Interface mutations in a minibinder against a Pyrobaculum PaREP1 domain protein

The target is a PaREP1 domain containing protein from Pyrobaculum: MGELCVVEVLDRPLPRPADVSYVEARLLEALVEARLALRFLRGGLVRNAAGKAFQAWKALLAALLRLELERLMAIVRTDEERRWLESKAVPRVPTTRMKELSRLLKEAGHEAITAWTDKALNLHDYQYHGPDPDMALSKYATKESAAADVVELLQELVKRVEALKKRIKWGEELEKALEEVKKSLSL

The starting design is an 88-residue minibinder: QLSPEKEELLSLIIGLFADDFRNYVGDYVYDNKDDEDYKDAYKIIDTFPADAEFIIDGDKATIKHPEAELFSEFFKALKEQIEELLKL

Folding the sequences together gives this model.
């Protein structure tokens, strides 16, 4: 069995958010995006690596939002918020709302996820602006510090995906994708 | 002119930005709900990369797109990242 084809996996239509398989599909997406981020990183394309690491983390958040949806519905206070969570947050994970969504996931038990989400957002800024010695548009003065945070974010992603194995239908494709990311990280 | 590896990486860069374009325009539309044009902006989500023209000349890239002025930060970053690849 050869390596998963990144393009084939990323071109798959996602299941409907209501479908039980949505969580597993988003986790597979996260792992494939992580492997692509590491491919860019090894090629010296740190801005692209940062962008893909951000997209990997965003896919992880989509999976977690769906997995915790019942708990999140109990945490938010209005029917409008509940409808927004189900119809917009889970399917799209809007970038402008990612900090808020990570706070809800922390309340649902995902310890420290807010700090890691802030790191992912910093890497998104780095994708767009590159190194910024003044730190006005990006929090990374050098590509080396951004590259280090790409690796740290993806190591955390692997840890959190592993922690989910017992809560989801963990299949052979997810196992293969996880092992491919670990190999790329040299863990 | 590009090596097969650079051609593949270029395609992956464009794919990265295609995913971002959908989010970038969507965030703009939904966060600017007081703007009369927010509904019209959703119609342009699917124009990238389909309506973009990529002109590569050595280590320089030019990207033409109908909304290039409205989303200039996006296209500037895309141009810069393509050019980083071209210079490897």
């Amino acid at each position: 069995m050869g390596e998963l084809c990144v393009v084939e996996v990323l071109d798959r239509p996602l299941p409907r958010p209501a479908d039980v398989s949505y969580v597993e599909a988003r986790l597979l997406e996260a792992l494939v995006e992580a492997r692509l981020a590491l491919r860019f990183l090894r090629g010296g394309l740190v801005r692209n690596a940062a962008g893909k690491a951000f997209q990997a983390w965003k896919a992880l958040l989509a999976a977690l939002l769906r997995l915790e949806l019942e708990r999140l519905m109990a945490i938010v206070r209005t029917d409008e918020e509940r409808r927004w969570l189900e119809s917009k947050a889970v399917p799209r994970v809007p970038t402008t709302r990612m900090k808020e969504l990570s706070r809800l996931l922390k309340e649902a038990g995902h310890e420290a996820i807010t700090a890691w989400t802030d790191k992912a957002l910093n890497l998104h800024d780095y994708q767009y602006h590159g190194p910024d010695p003044d730190m006005a548009l990006s929090k990374y003065a050098t590509k080396e510090s951004a590259a280090a945070d790409v690796v740290e974010l993806l190591q955390e992603l692997v840890k959190r995906v592993e922690a989910l194995k017992k809560r989801i239908k963990w299949g052979e494709e997810l196992e293969k994708a996880l092992e491919e990311v670990k190999k790329s990280l040299s863990l | 002119q590009l090596s097969p590896e650079k051609e593949e990486l270029l395609s992956l860069i464009i794919g990265l930005f295609a995913d971002d374009f959908r989010n970038y325009v969507g965030d703009y539309v939904y966060d600017n709900k007081d703007d009369e044009d927010y509904k019209d902006a959703y119609k342009i989500i699917d124009t990238f990369p389909a309506d973009a023209e990529f002109i590569i000349d050595g280590d320089k890239a030019t990207i033409k797109h109908p909304e290039a002025e409205l989303f200039s930060e996006f296209f500037k970053a895309l141009k810069e990242q393509i050019e980083e690849l071209l210079k490897l």

All structures and effects on binding are predictions, drawn from computed models and their interface scores rather than from measurement.

The first mutant, E73->L/F74->W/Q81->I, is far inferior by the score to the starting design, which serves as the template until a mutant surpasses it. In the template's third helix, F74 rests against target Y128 and Q81 hydrogen bonds to the backbone of target Q127, while E73 makes little contact. Isoleucine cannot form that bond, but the mutant is not placed reliably on the target, so the cause is uncertain.

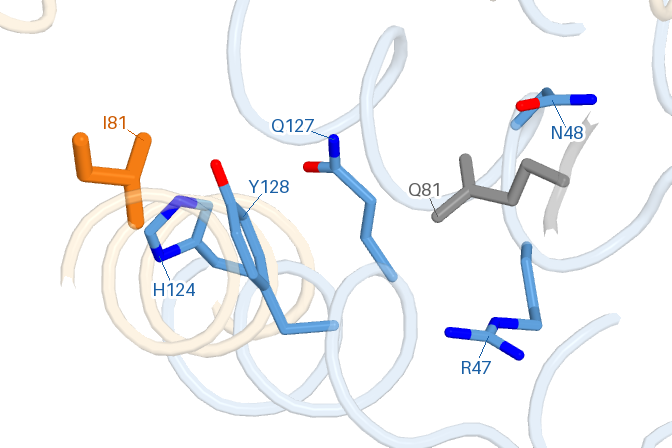
Q81->I is laid onto the template's pose near target R47, N48 and Q127, with the old side chain gray, the new one orange and target residues blue. Here and below, any dashes link polar atoms that lie close in one sampled model; the text counts only contacts that most of the models share.

L9->A/L12->F/Q81->H also scores far below the template. In the binder's first helix, L9 and L12 both lie against target F40, and L12 also meets target L36. Shrinking one leucine and enlarging the other may spoil this hydrophobic fit, although Q81 changes too and no dependable pose is obtained.

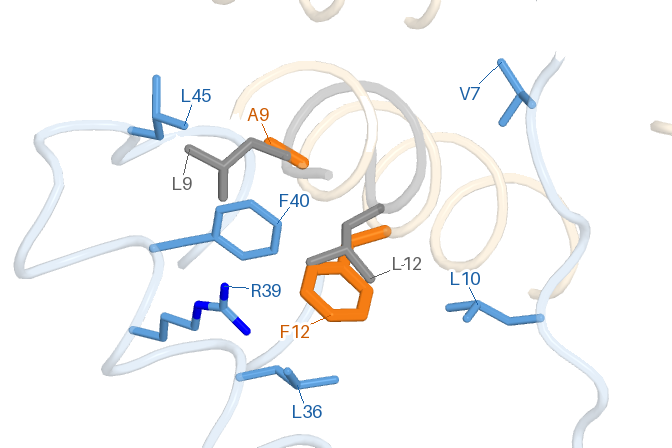
L12->F and L9->A are shown with target L36, R39, F40 and L45.

The score ranks I13->L/D20->N/E84->W as far inferior. In the template, I13 contacts target F40 and N48, D20 hydrogen bonds to target Q55, Q127 and Y128, and E84 pairs with target R47. The mutant gives up both acidic groups, but its placement is too uncertain to show which mutation matters.

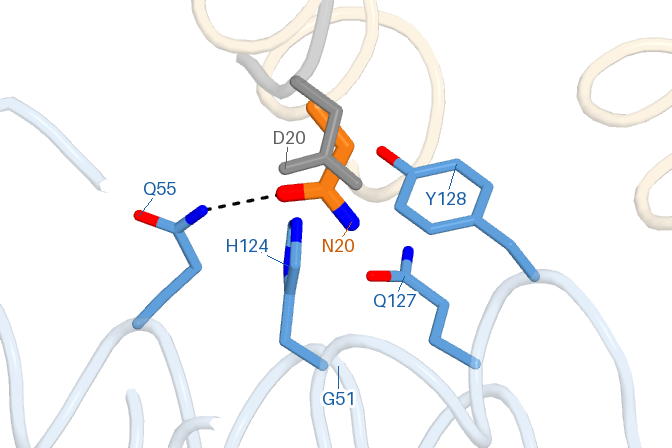
D20->N is shown beside target Q55, Q127 and Y128.

D19->S/D35->V/Y42->D is superior by the score and becomes the template. Binder D19 forms a salt bridge with target K52 but sits close to the like charge of target E33, whereas serine only grazes both. Binder D20 now pairs with K52, N23 hydrogen bonds to target Q55, and L16 shifts onto target L36. Relief of repulsion is a plausible cause, since binder positions 35 and 42 make no lasting contact before or after, but the mutations are not tested separately.

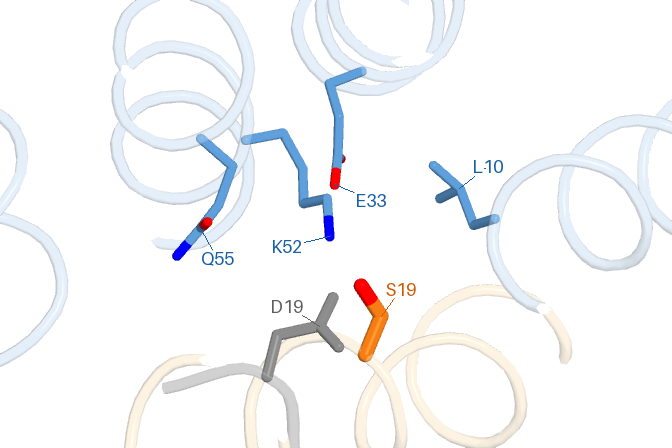
D19->S is shown with target L10, E33 and K52.

Against this new template, L9->I/N23->I/E84->H is inferior by the score. Binder L9 spans target R39, F40 and L45, of which isoleucine retains only F40. Binder I23 loses the hydrogen bond to target Q55, and H84 meets target L45 instead of R47. The whole pose shifts, so the poorer coverage at position 9 is only one candidate explanation.

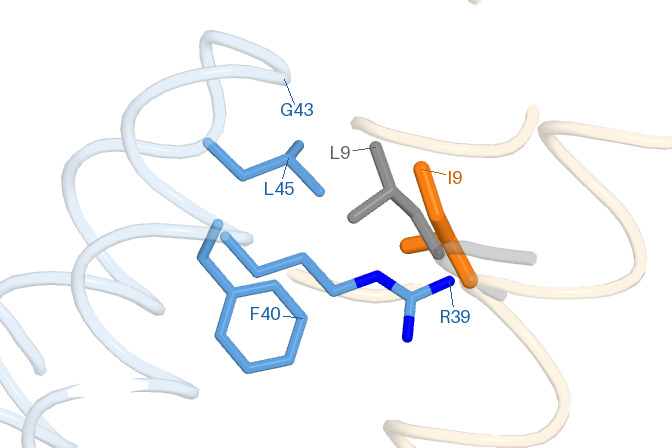
L9->I is shown against target R39, F40 and L45.

L9->F/N23->D proves superior by the score, and both mutations are carried forward. Binder F9 keeps the leucine's contacts with target R39, F40 and L45 and extends to G43. Binder D23 preserves the hydrogen bond to target Q55 and adds a salt bridge with target K58. Either the broader aromatic surface or the new charge pair could account for the gain.

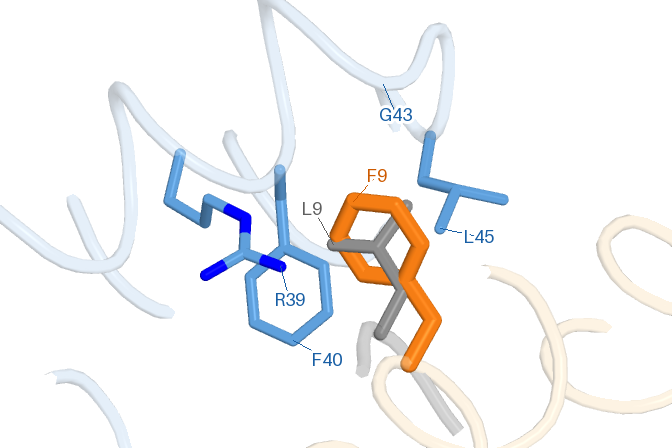
L9->F is shown against target R39, F40, G43 and L45.

With D27->E/L85->F, the design is inferior by the score. Binder D27 both hydrogen bonds to target T95 and pairs with target K58. The longer glutamate keeps the bonds to T95 but loses the salt bridge, and nearby binder D31 loses its bond to target T96. Position 85 contacts target L45 as either residue, so the contacts suggest that this polar site suits the shorter acid.

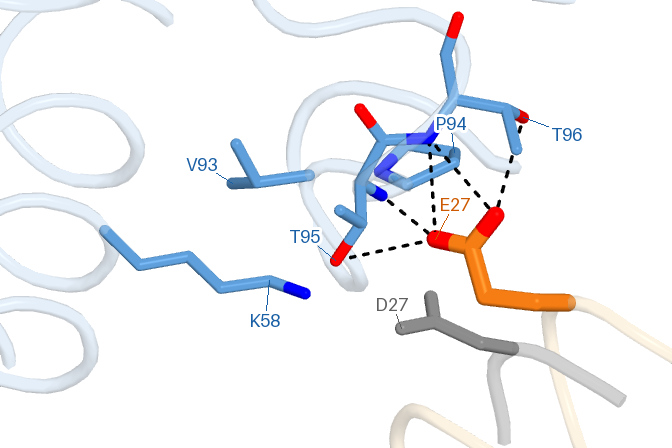
D27->E is shown among target K58, P94, T95 and T96.

E8->Q/D23->N is about level with the template by the score and is not retained. Binder Q8 trades a salt bridge with target R39 for a hydrogen bond, while removing a like charge near target E3. Binder N23 gives up the bonds to target Q55 and K58. Unless these effects cancel, neither salt bridge is essential, which points to F9 as the likelier source of the earlier gain.

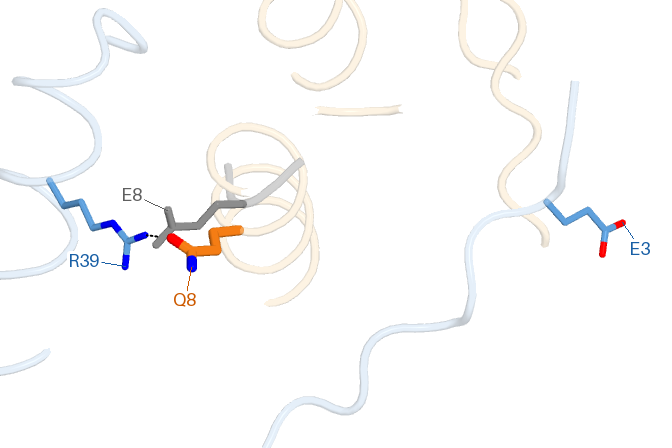
E8->Q is shown with target E3 and R39.

The mutant I13->L/L16->D/D20->Y scores as inferior. Binder L16 covers target L36 and F40, whereas aspartate leaves them and pairs with target K52. Binder Y20 contacts target G51, Q55 and Q127 but cannot keep the salt bridge of D20, and L13 no longer reaches target F40. The relocated charge pair apparently fails to make up for the lost hydrophobic packing.

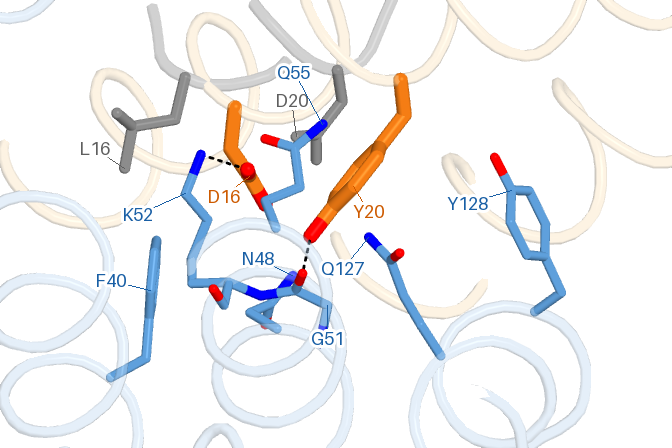
D20->Y and L16->D are shown with target F40, K52, Q55 and Q127.

E84->R/L88->F is far inferior by the score. The charge reversal at binder position 84 removes a salt bridge with target R47 and brings arginine near target K143, while F88 contacts target L45 as leucine does. Repulsion from this basic region is a likely contributor. Distant contacts also disappear, including that between binder D27 and target K58.

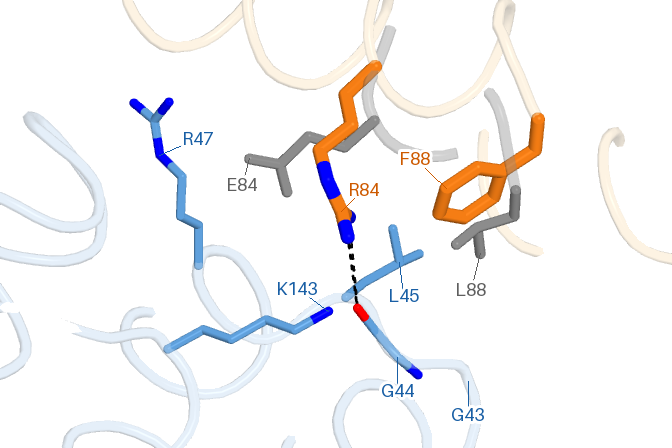
E84->R and L88->F are shown near target L45, R47 and K143.

By the score, Y30->L/L85->I is inferior to the template. Binder Y30 lies against target K88, P94 and R97 and hydrogen bonds to the target's W84 and R97. Leucine, lacking the ring and hydroxyl, keeps only K88 and P94. Binder I85 still meets target L45, so the tyrosine seems the greater loss, although the bridge from binder D27 to target K58 also breaks.

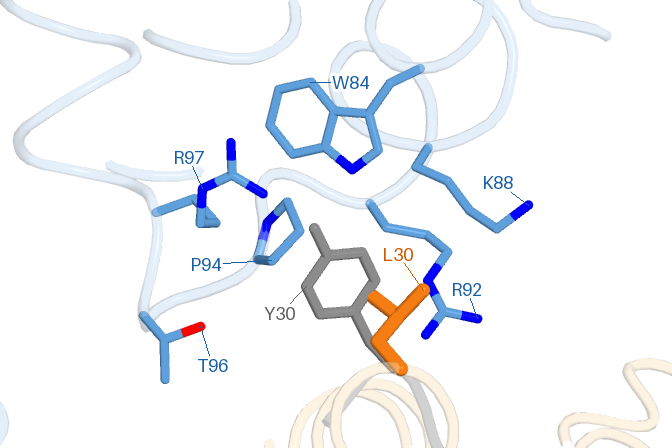
Y30->L is shown with target W84, K88, P94 and R97.

D23->Q/Q81->Y/L88->H falls far below the template by the score. In the template, D23 pairs with target K58, L88 touches target L45, and Q81 fits against target R47 and N48, hydrogen bonding to the latter. Tyrosine may be too bulky for that site, but there is no trustworthy model of the mutant complex to confirm this.

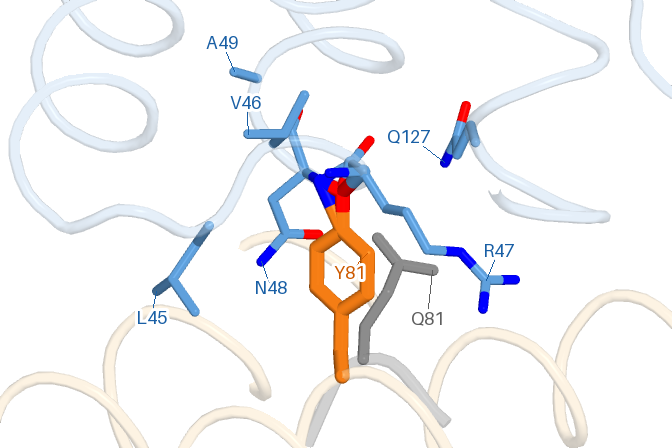
Q81->Y is shown beside target R47, N48 and Q127.

The score rates S19->K/D23->A/E84->W as superior, making it the template. Where serine scarcely reaches the target, binder K19 lies along target L10 and forms a salt bridge with target E29, consistent with an acidic neighbourhood that disfavors the original aspartate. Binder A23 relinquishes target K58, and binder W84 exchanges the bridge to target R47 for a hydrogen bond to the backbone of target G44. Binder D42, introduced earlier, now pairs with target R92. Lysine is a plausible source of the gain, though no mutant isolates it.

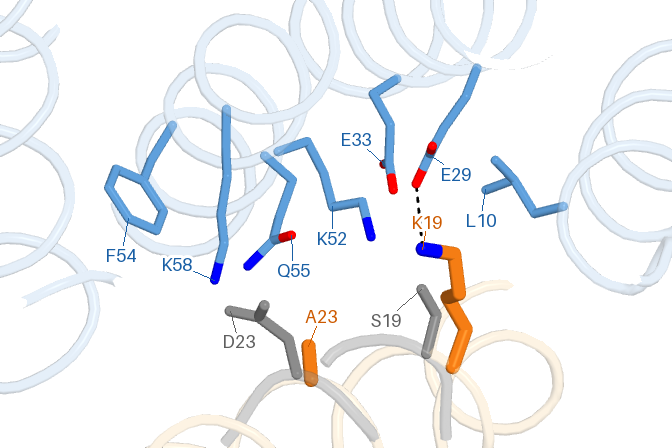
D23->A and S19->K are shown with target L10, E29, Q55 and K58.

V35->D/E73->Y/L88->Y is far inferior to this template by the score. Before mutation, the backbone of binder V35 hydrogen bonds to target K88, binder E73 bonds to target H129, and binder L88 is barely engaged. Losing the glutamate's bond may matter, but the mutant has no well-defined pose, and these modest contacts do not explain so large a drop.

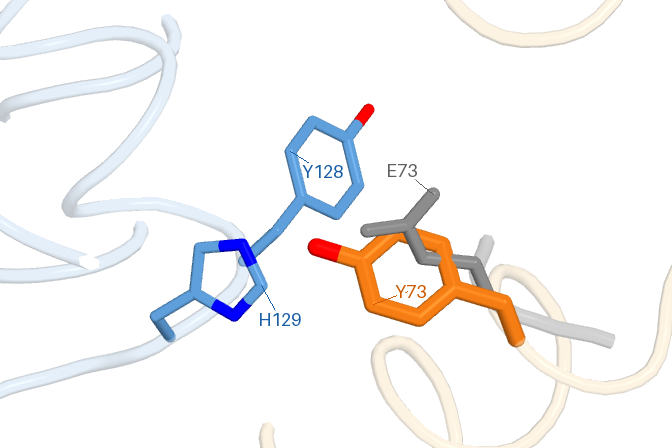
E73->Y is shown next to target Y128 and H129.

G15->I/D37->Y likewise gives a far inferior score. Binder G15 only brushes target V7, and isoleucine packs directly against it, while Y37 finds no stable partner. Some contacts form elsewhere, but the salt bridges from binder D27 to target K58 and from binder D42 to target R92 are lost. Added bulk at position 15 may alter how the first helix is seated.

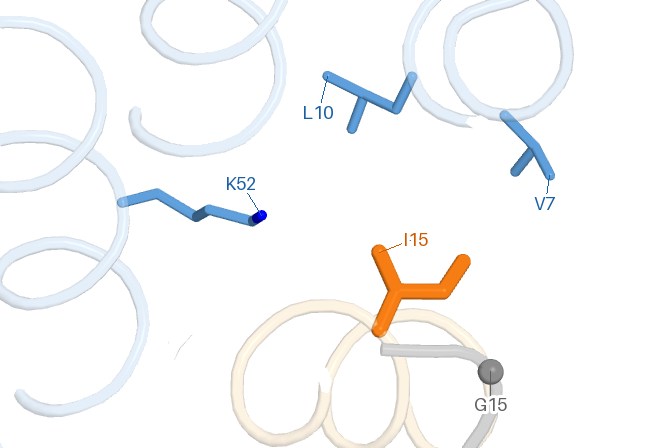
G15->I is shown near target V7, L10 and K52, with the old binder laid onto the new pose.

For E80->K/Q81->R, the score is far inferior to the template's. Binder K80 still touches target R47 but cannot form the glutamate's salt bridge, and R81 touches target N48 without the glutamine's hydrogen bond. As with arginine at position 84, positive charge on the third helix appears poorly suited to the surroundings of R47.

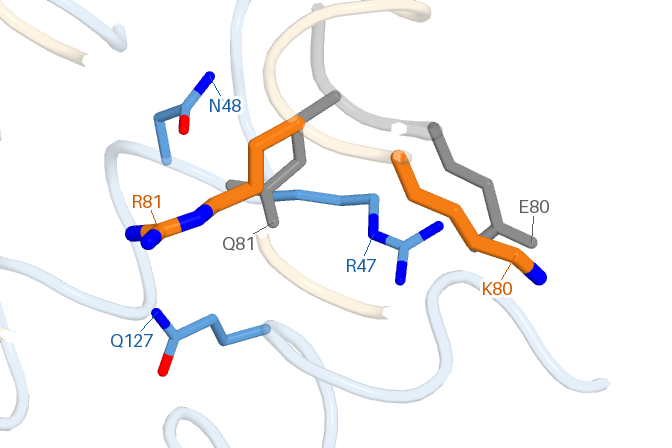
Q81->R and E80->K are shown with target R47, N48 and Q127.

L16->I/D20->K ranks as far inferior by the score. In the template, L16 nestles against target V7, L36 and F40, and D20 pairs with target K52. Lysine would turn that attraction into repulsion, and the branching of isoleucine may fit less well, but the mutant cannot be positioned with enough confidence to separate these effects.

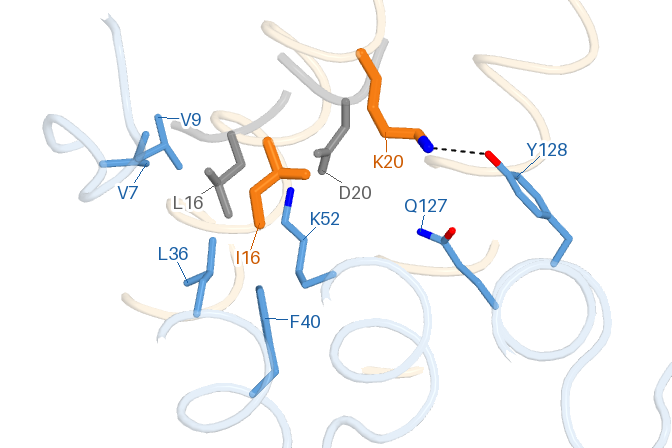
L16->I and D20->K are shown with target V7, L36, F40 and K52.

The best design of the series carries L9->F/D19->K/N23->A/D35->V/Y42->D/E84->W. It is far superior to the starting design by the score, and its interface is predicted with confidence.

Its sequence is: QLSPEKEEFLSLIIGLFAKDFRAYVGDYVYDNKDVEDYKDADKIIDTFPADAEFIIDGDKATIKHPEAELFSEFFKALKEQIEWLLKL

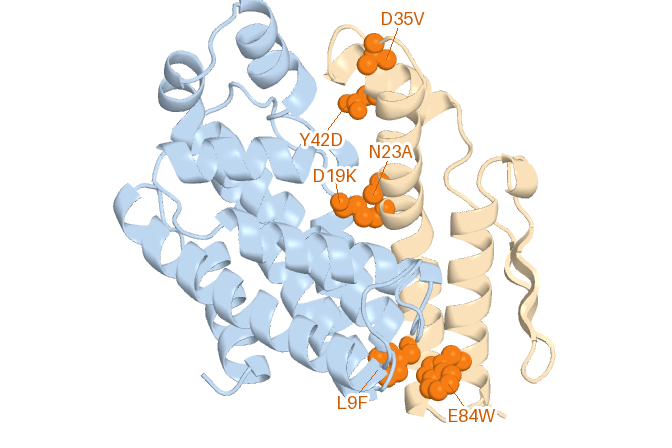
The final complex is shown with the target pale blue, the binder pale orange and the side chains that differ from the start as orange spheres.

The predictions favor a binder whose first helix covers the target's hydrophobic patch around L36, F40 and L45, using phenylalanine at position 9 and the aliphatic L12, I13 and L16. Further along that helix they favor complementary charges: lysine at 19 for target E29, aspartate at 20 for target K52, and aspartate at 27 for target K58 and T95. Binder Y30 and D42 extend the interface to target R92, while position 23 can be as small as alanine. On the third helix, the preferred arrangement keeps F74 and A77 against target Y128, E73 at target H129, E80 at target R47 and Q81 at target N48, with glutamate or tryptophan at 84.

The predictions disfavor positive charge at binder positions 20, 80, 81 and 84, an acid at 16 or 19, bulk at 15, a longer acid at 27, and replacement of Y30, E73 or Q81. Because every mutant combines several mutations, each of these preferences remains an inference about predicted binding.